The starting design is a 122-residue nanobody directed against a bacterial protein with a small heat shock protein (SHSP) domain.

Target sequence: MGDLNSLKLRWLHGQLLDAASRHLATFSHVPHSAAWQPAVNAYRCDKCVRICVDLAGVDKSEIDLTIEPGRLRIRGRRSLPEPGAPHGRPVQVLAMEIDYGPFQRDVLLPCGVDVSRVTAEQKNGLLWIDLPLS

Starting nanobody: QVQLQESGGGLVQAGGSLRLSCAASGNISSFLFVGWYRQAPGKEREFVAGILGRVQPKYADSVKGRFTISRDNAKNTVYLQMNSLKPEDTAVYYCAVSSSVTLSGRVRGGYWGQGTQVTVSS

Folding the sequences together gives this model.
């Protein structure tokens, strides 16, 4: 079993646990104080893992990155998008599907990430994180 | 445990320059973020400059163009070159390293030095 296959299994297992945790919280009637989880794509390059996090509408001063052994954590807060109140008139809600408030996403990392070479860039509402492997 | 030791502070006249150094007892390449912060009397500690990863130096607006942060991983040292100093730059300057940082440069947790005083006279 090669390192790539082990990496894919660890990523899949971690994503399944995250999804199950969200479902358990909703199903068990646990208070909805838990942070919402941004969607993530992960890609393997030759000696790099690239992660894309959907954080549209999030100010970069509100994005918190933590790298620990085997784990990347993305935390922060998204403000509720406000439609404004032109002319002081009330606005009726017709749909409300955009998650807001605190968010958190944990992503499993392979061994050998060179933390000092990690980069992160926010572009068009997407956060791109490059994790070079040593 | 990582210990940080700042040096290079002192008294300087406005318009002058200082170079701060921060020597680490551990391997600074193992931290996501290295940076400099400062605290003036009666004020909260504020971000000055930082490097996230290898190639992303960031600066507070108040020091952009005047200060330059650099890192020498082989020497486990972080530097802050401060040019065109102003009396408003008077503060205790702290070096910090962390595995957690906002993209704006705020550190959560991490290791901090004891600080070095920078005083800029008019």

Residues are numbered sequentially along each chain, without an antibody numbering scheme. Nothing here was measured: the structures are predictions, and every statement about binding is inferred from them.

The nanobody's CDR3 runs alongside a target strand, with S99, V101 and L103 making backbone hydrogen bonds to target I67, L65 and I63, respectively. Its S100 hydrogen-bonds to target D64 and T66, and its R108 forms a salt bridge with target D64. From CDR1, L32 rests on target L65, I67 and V118, while R54 and Q56 of CDR2 reach a second target segment, from S116 to A120. Each variant is compared with the parent sequence, the best design up to that point, and swaps always refer to the nanobody.

L32N is predicted to bind far more weakly than the starting design. The leucine lies against three aliphatic target residues, L65, I67 and V118, whereas the asparagine variant has no reliable docked structure. A polar amide is probably a poor match for this patch, which offers no side-chain hydrogen-bonding partners.

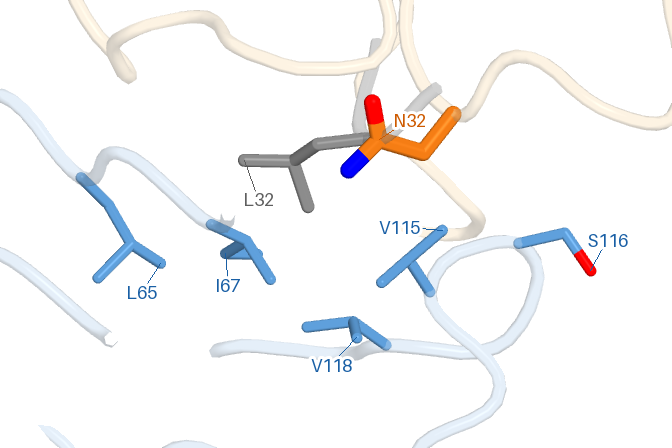
L32N near target L65, I67 and V118, with the old side chain in gray, the new one in orange and target residues in blue. Each close-up shows one of several predicted models, with close polar atoms joined by dashes; a bond that most other predictions lack is treated as absent in the text.

With S104D, predicted binding is improved. Both serine and aspartate touch target S61, so the local contacts do not explain the gain, although a negative charge may suit the neighborhood of target K60. In CDR2, R54 moves its backbone hydrogen bond from target S116 to V118, and Q56 loses its bond to target A120. This variant becomes the parent sequence.

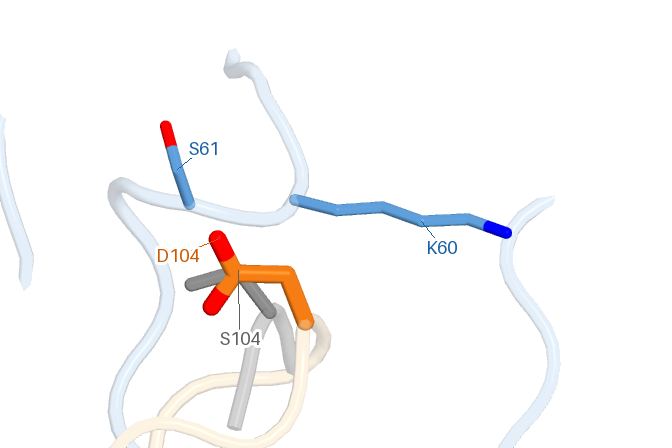
S104D beside target K60 and S61.

At the same position, D104I is predicted to weaken binding. Isoleucine contacts target K60 as well as S61, but the neighboring L103 loses a backbone hydrogen bond to target K60. The added contact apparently cannot make up for that bond and the lost charge, so aspartate stays.

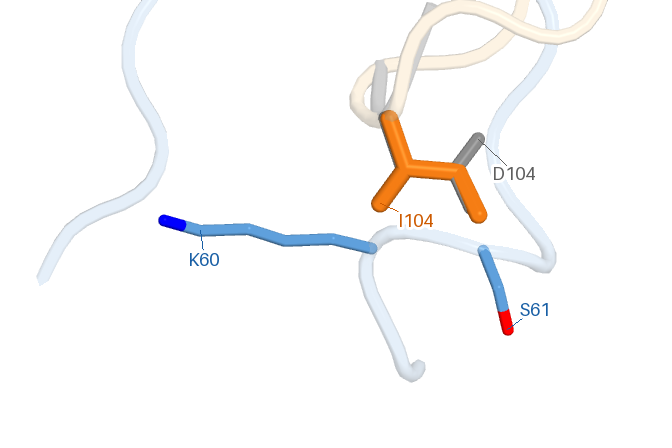
D104I with target K60 and S61.

The swap L103I reduces predicted binding. Either side chain sits against target K60, I63, L65 and L127, but leucine makes backbone hydrogen bonds to both K60 and I63, and isoleucine keeps only the latter. Isoleucine branches closer to the backbone, which may make it harder to seat here.

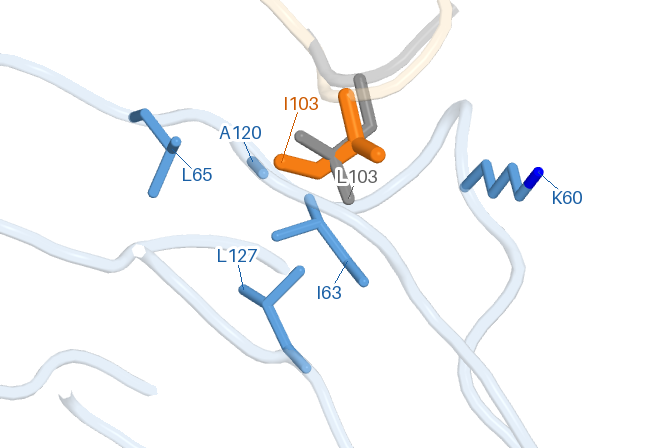
L103I among target K60, I63, L65 and L127.

F31D/R108M is predicted to bind much more weakly, and no convincing complex emerges. In the parent sequence, F31 only grazes target V115, while R108 lies against target D64 and pairs with its charge. Methionine cannot form that salt bridge, a plausible cause of the loss, but the new aspartate in CDR1 may also contribute.

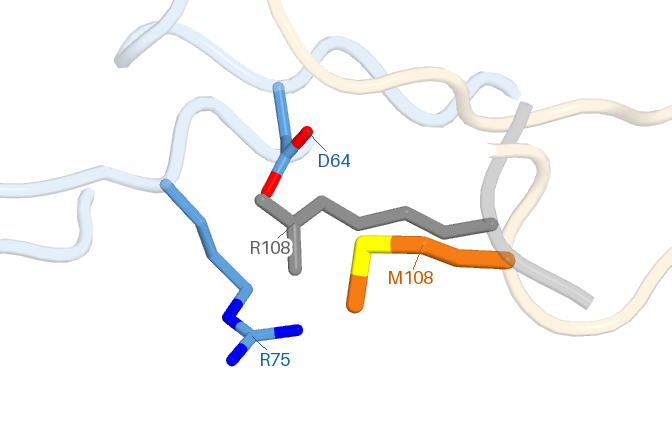
R108M near target D64 and R75, with the variant laid onto the earlier design's pose.

R54I/S99N is predicted to strengthen binding. Arginine at position 54 places a positive charge beside target R117; isoleucine removes that likely repulsion and nestles against target S116 and R117, its backbone bonding to S116 instead of V118. N99 keeps the backbone bond to target I67 and adds packing against it. The nanobody's L52 also gains contact with target T119 and A120, and Q56 recovers its bond to A120. Neither swap can be credited alone, and both join D104 in the parent sequence.

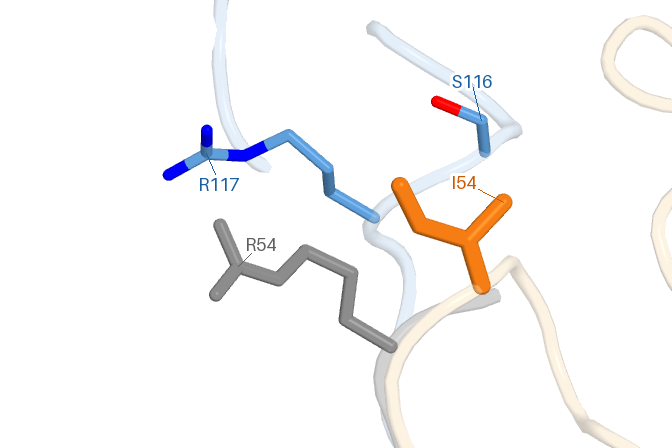
R54I beside target S116 and R117, with the old binder laid onto the new pose.

For L103R, predicted binding is sharply reduced. Leucine occupies a largely hydrophobic site formed by target I63, L65 and L127 together with K60, and with arginine the nanobody cannot be placed with confidence. A long, positively charged side chain probably fits neither the nonpolar surface nor the adjacent lysine.

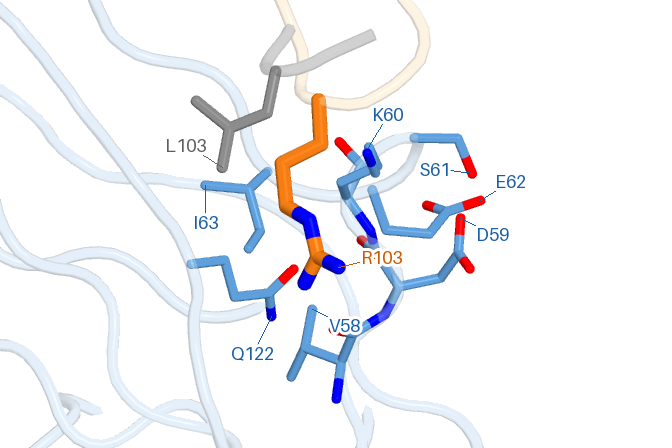
L103R near target K60, I63 and Q122, with the variant laid onto the earlier design's pose.

T102E is also predicted to bind far more weakly. Threonine rests against target I63 and D64, while the glutamate variant yields no dependable binding geometry. The likely difficulty is a negative charge beside target D64, along with the loss of a residue that favors an extended strand.

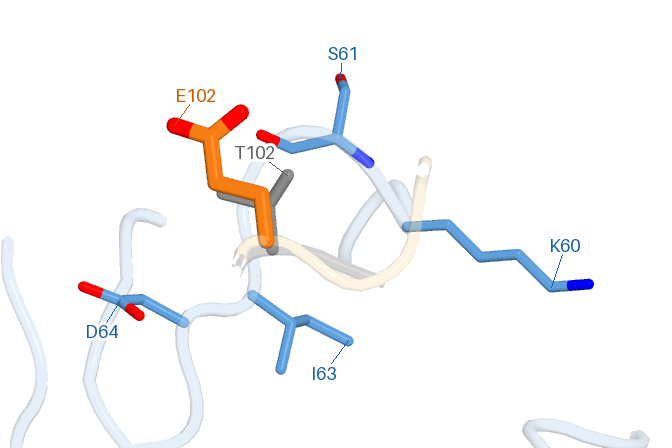
T102E near target I63 and D64.

Q56E is predicted to weaken binding. Glutamine touches target T119 and hydrogen-bonds to the backbone of A120, but glutamate holds no lasting contact. Although similar in size, the carboxylate cannot donate a hydrogen bond as the amide can, which may account for the difference.

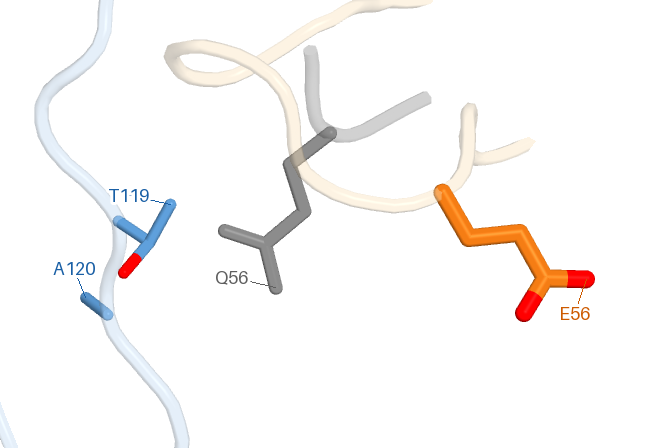
Q56E with target T119 and A120.

With V101Q, predicted binding is greatly reduced. The backbone hydrogen bond to target L65 survives, but the flanking nanobody residues suffer: S100 loses its bond to target D64, and T102 comes away from target I63 and D64. Valine's preference for strand geometry may be what keeps its neighbors aligned.

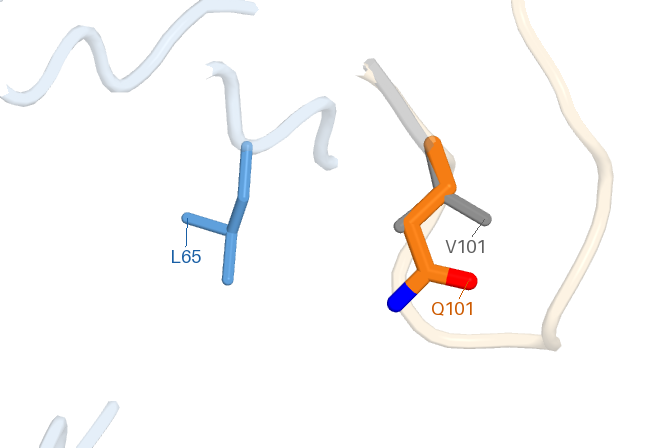
V101Q beside target L65.

L103I, now made in the parent sequence carrying I54 and N99, is predicted to bind much more weakly. This time isoleucine keeps both backbone bonds and the same target neighbors as leucine, so the lost bond seen earlier cannot be the whole explanation. Elsewhere T102 loses contact with target D64 and I54 with target S116, while other contacts form. These shifts do not clearly account for so large a drop, but the two results together suggest a preference for leucine's shape.

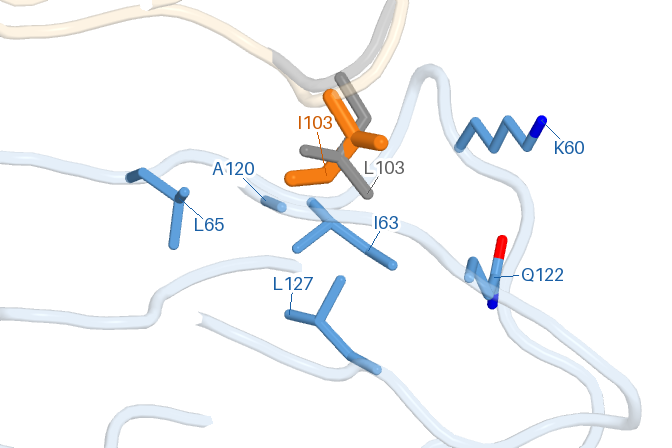
L103I among target K60, I63, L65 and L127.

I54D/D104A reduces predicted binding. Aspartate at position 54 might seem a natural partner for target R117, yet it only brushes R117 and T119, giving up isoleucine's packing and its backbone bond to target S116. Alanine at position 104 still touches target S61 but no longer K60, and Q56 loses its bond to target A120. Either swap could be responsible.

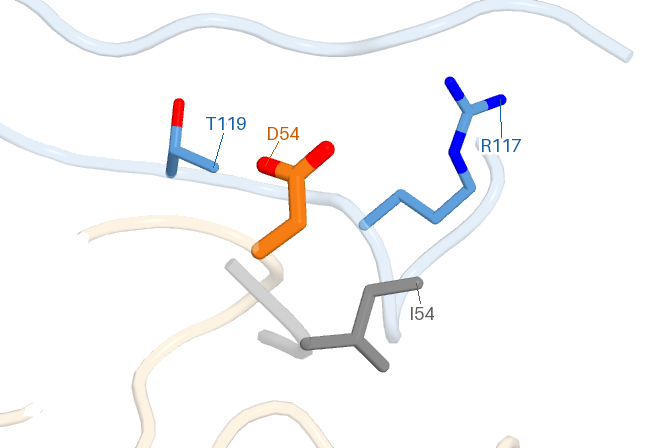
I54D near target R117 and T119, with the old binder laid onto the new pose.

G53F is predicted to weaken binding substantially. Glycine lies lightly along target V115 to V118, whereas the phenyl ring presses against target L65, T119 and A120. In exchange, the nanobody's L32 loses target L65 and its L52 loses T119 and A120. The ring seems to displace existing packing, which suggests there is little spare room here.

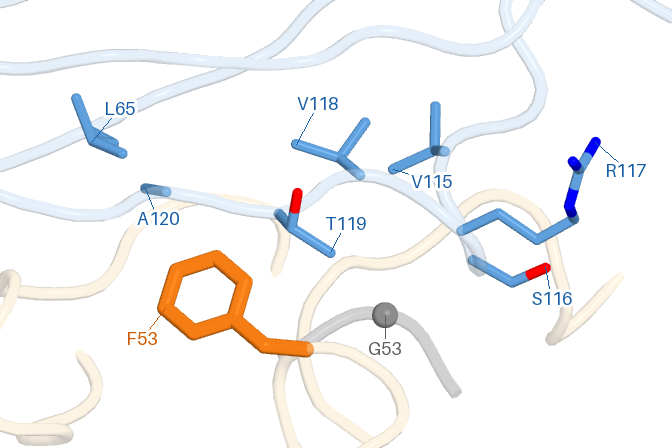
G53F with target L65 and the segment from V115 to A120.

N99K is predicted to bind far more weakly. Lysine retains the backbone bond to target I67 but lacks asparagine's packing against it. In CDR2, L52 and Q56 both lose their hold on target A120, so the long, charged side chain may shift the whole nanobody.

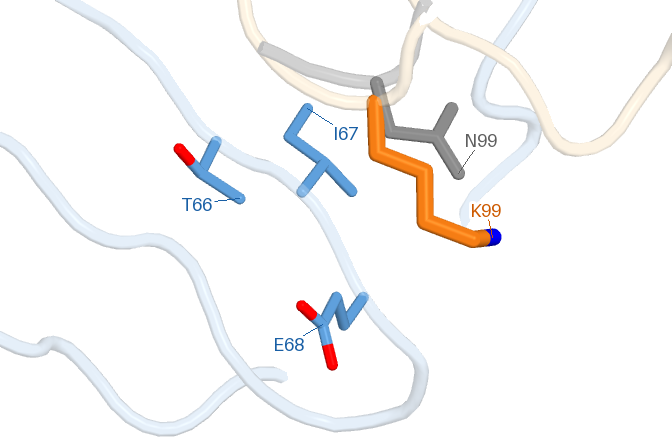
N99K near target T66, I67 and E68.

For S30D/L52R, predicted binding is again much reduced. Position 30 makes only a glancing contact with target V115 as either residue. At position 52, leucine covers target T119 and A120, while arginine finds no stable partner, and the hydrogen bonds from Q56 to target A120 and from S100 to target D64 disappear. The lost leucine is the more obvious suspect, though the two swaps are not separated.

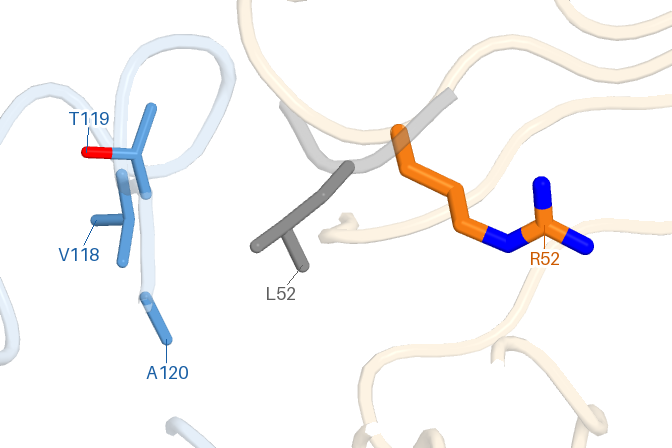
L52R near target V118, T119 and A120.

S100D/R106K is predicted to weaken binding greatly. D100 keeps the hydrogen bond to target T66 and gains a salt bridge with target R75, but it loses serine's bond to target D64 and brings a like charge near it. K106 fails to reproduce arginine's hydrogen bond to the backbone of target S61. The new salt bridge evidently does not offset the combined changes, which include lost contacts in CDR1 and CDR2.

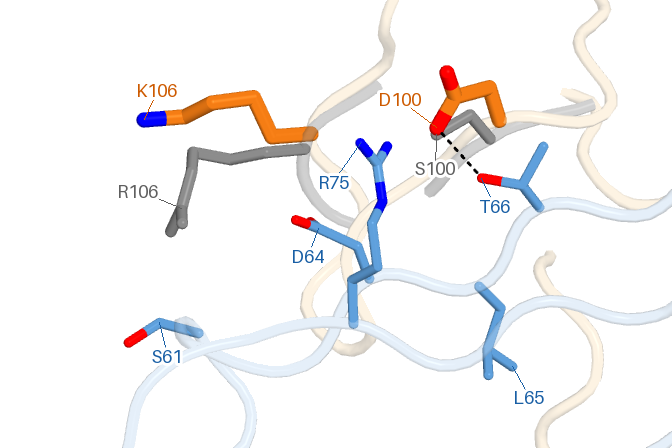
S100D/R106K with target S61, D64, T66 and R75.

R106G alone reduces predicted binding. Glycine loses the hydrogen bond to the backbone of target S61, and no other contact changes. This supports a useful role for the arginine, although glycine may also make the loop more flexible.

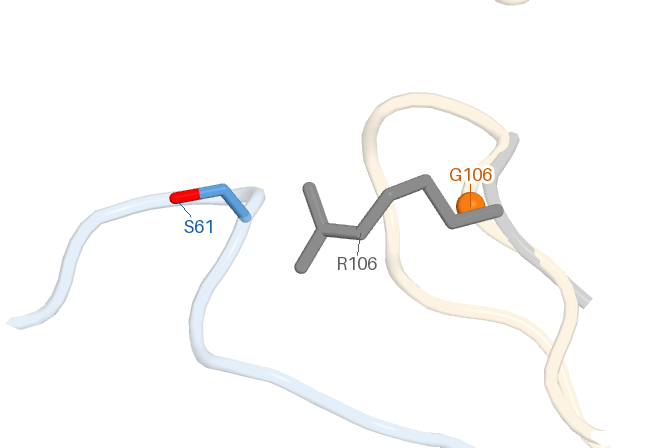
R106G beside target S61.

V55S is predicted to bind more tightly. Valine only skims target S116 to T119, whereas serine hydrogen-bonds to the backbone of target A120. CDR2 settles differently: L52 gains contact with target V118, and I54 leaves target S116 to bond with the V118 backbone and touch T119. L32 loses target L65, but the new polar anchor and the CDR2 packing appear to outweigh this. The swap is kept.

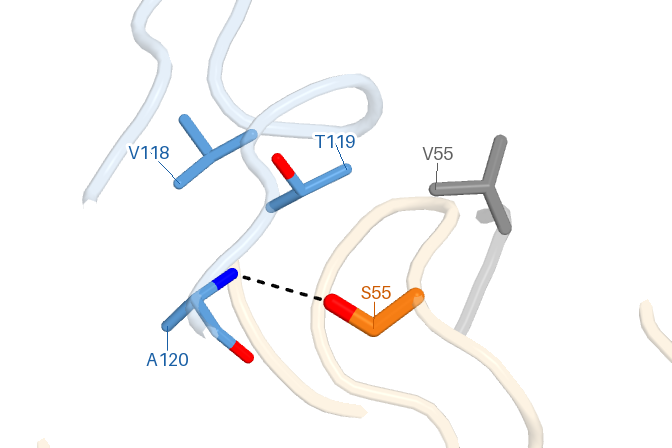
V55S with target V118, T119 and A120, with the old binder laid onto the new pose.

The best design overall is therefore R54I/V55S/S99N/S104D. It is predicted to bind far more tightly than the starting nanobody, with a confidently modelled interface.

Final nanobody: QVQLQESGGGLVQAGGSLRLSCAASGNISSFLFVGWYRQAPGKEREFVAGILGISQPKYADSVKGRFTISRDNAKNTVYLQMNSLKPEDTAVYYCAVSNSVTLDGRVRGGYWGQGTQVTVSS

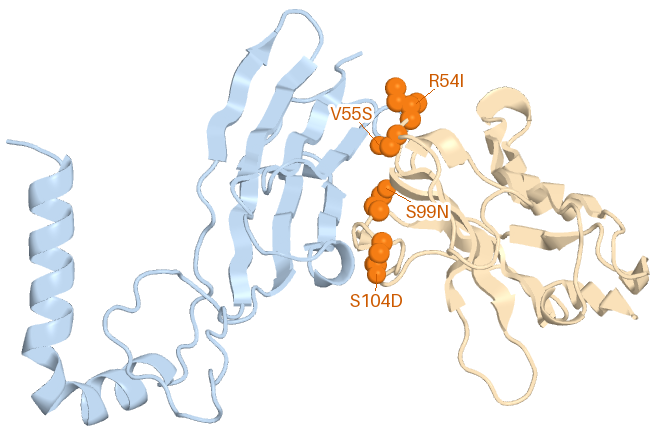
The final complex, with the target in pale blue, the nanobody in pale orange and the side chains that differ from the start as orange spheres.

The predictions favor a binder that grips two stretches of this target. Along target K60 to I67, they favor an extended CDR3 making backbone hydrogen bonds, with asparagine at position 99, valine at 101, threonine at 102 and specifically leucine at 103. Polar residues complete this edge: S100 bonds to target D64 and T66, D104 sits by target K60 and S61, R106 reaches the S61 backbone, and R108 pairs with target D64, though the support for S100 and R108 comes from double swaps.

Along target S116 to A120, the favored binder has aliphatic side chains at positions 32, 52 and 54, glycine at 53, and hydrogen-bond donors within reach of the A120 backbone, such as S55 or Q56. The predictions argue against polar or charged replacements for the contacting leucines, long side chains at 99 and 101, bulk at 53, and acidic residues close to target D64. A new contact or salt bridge appears to be of little use when it comes at the expense of the existing packing and hydrogen bonds.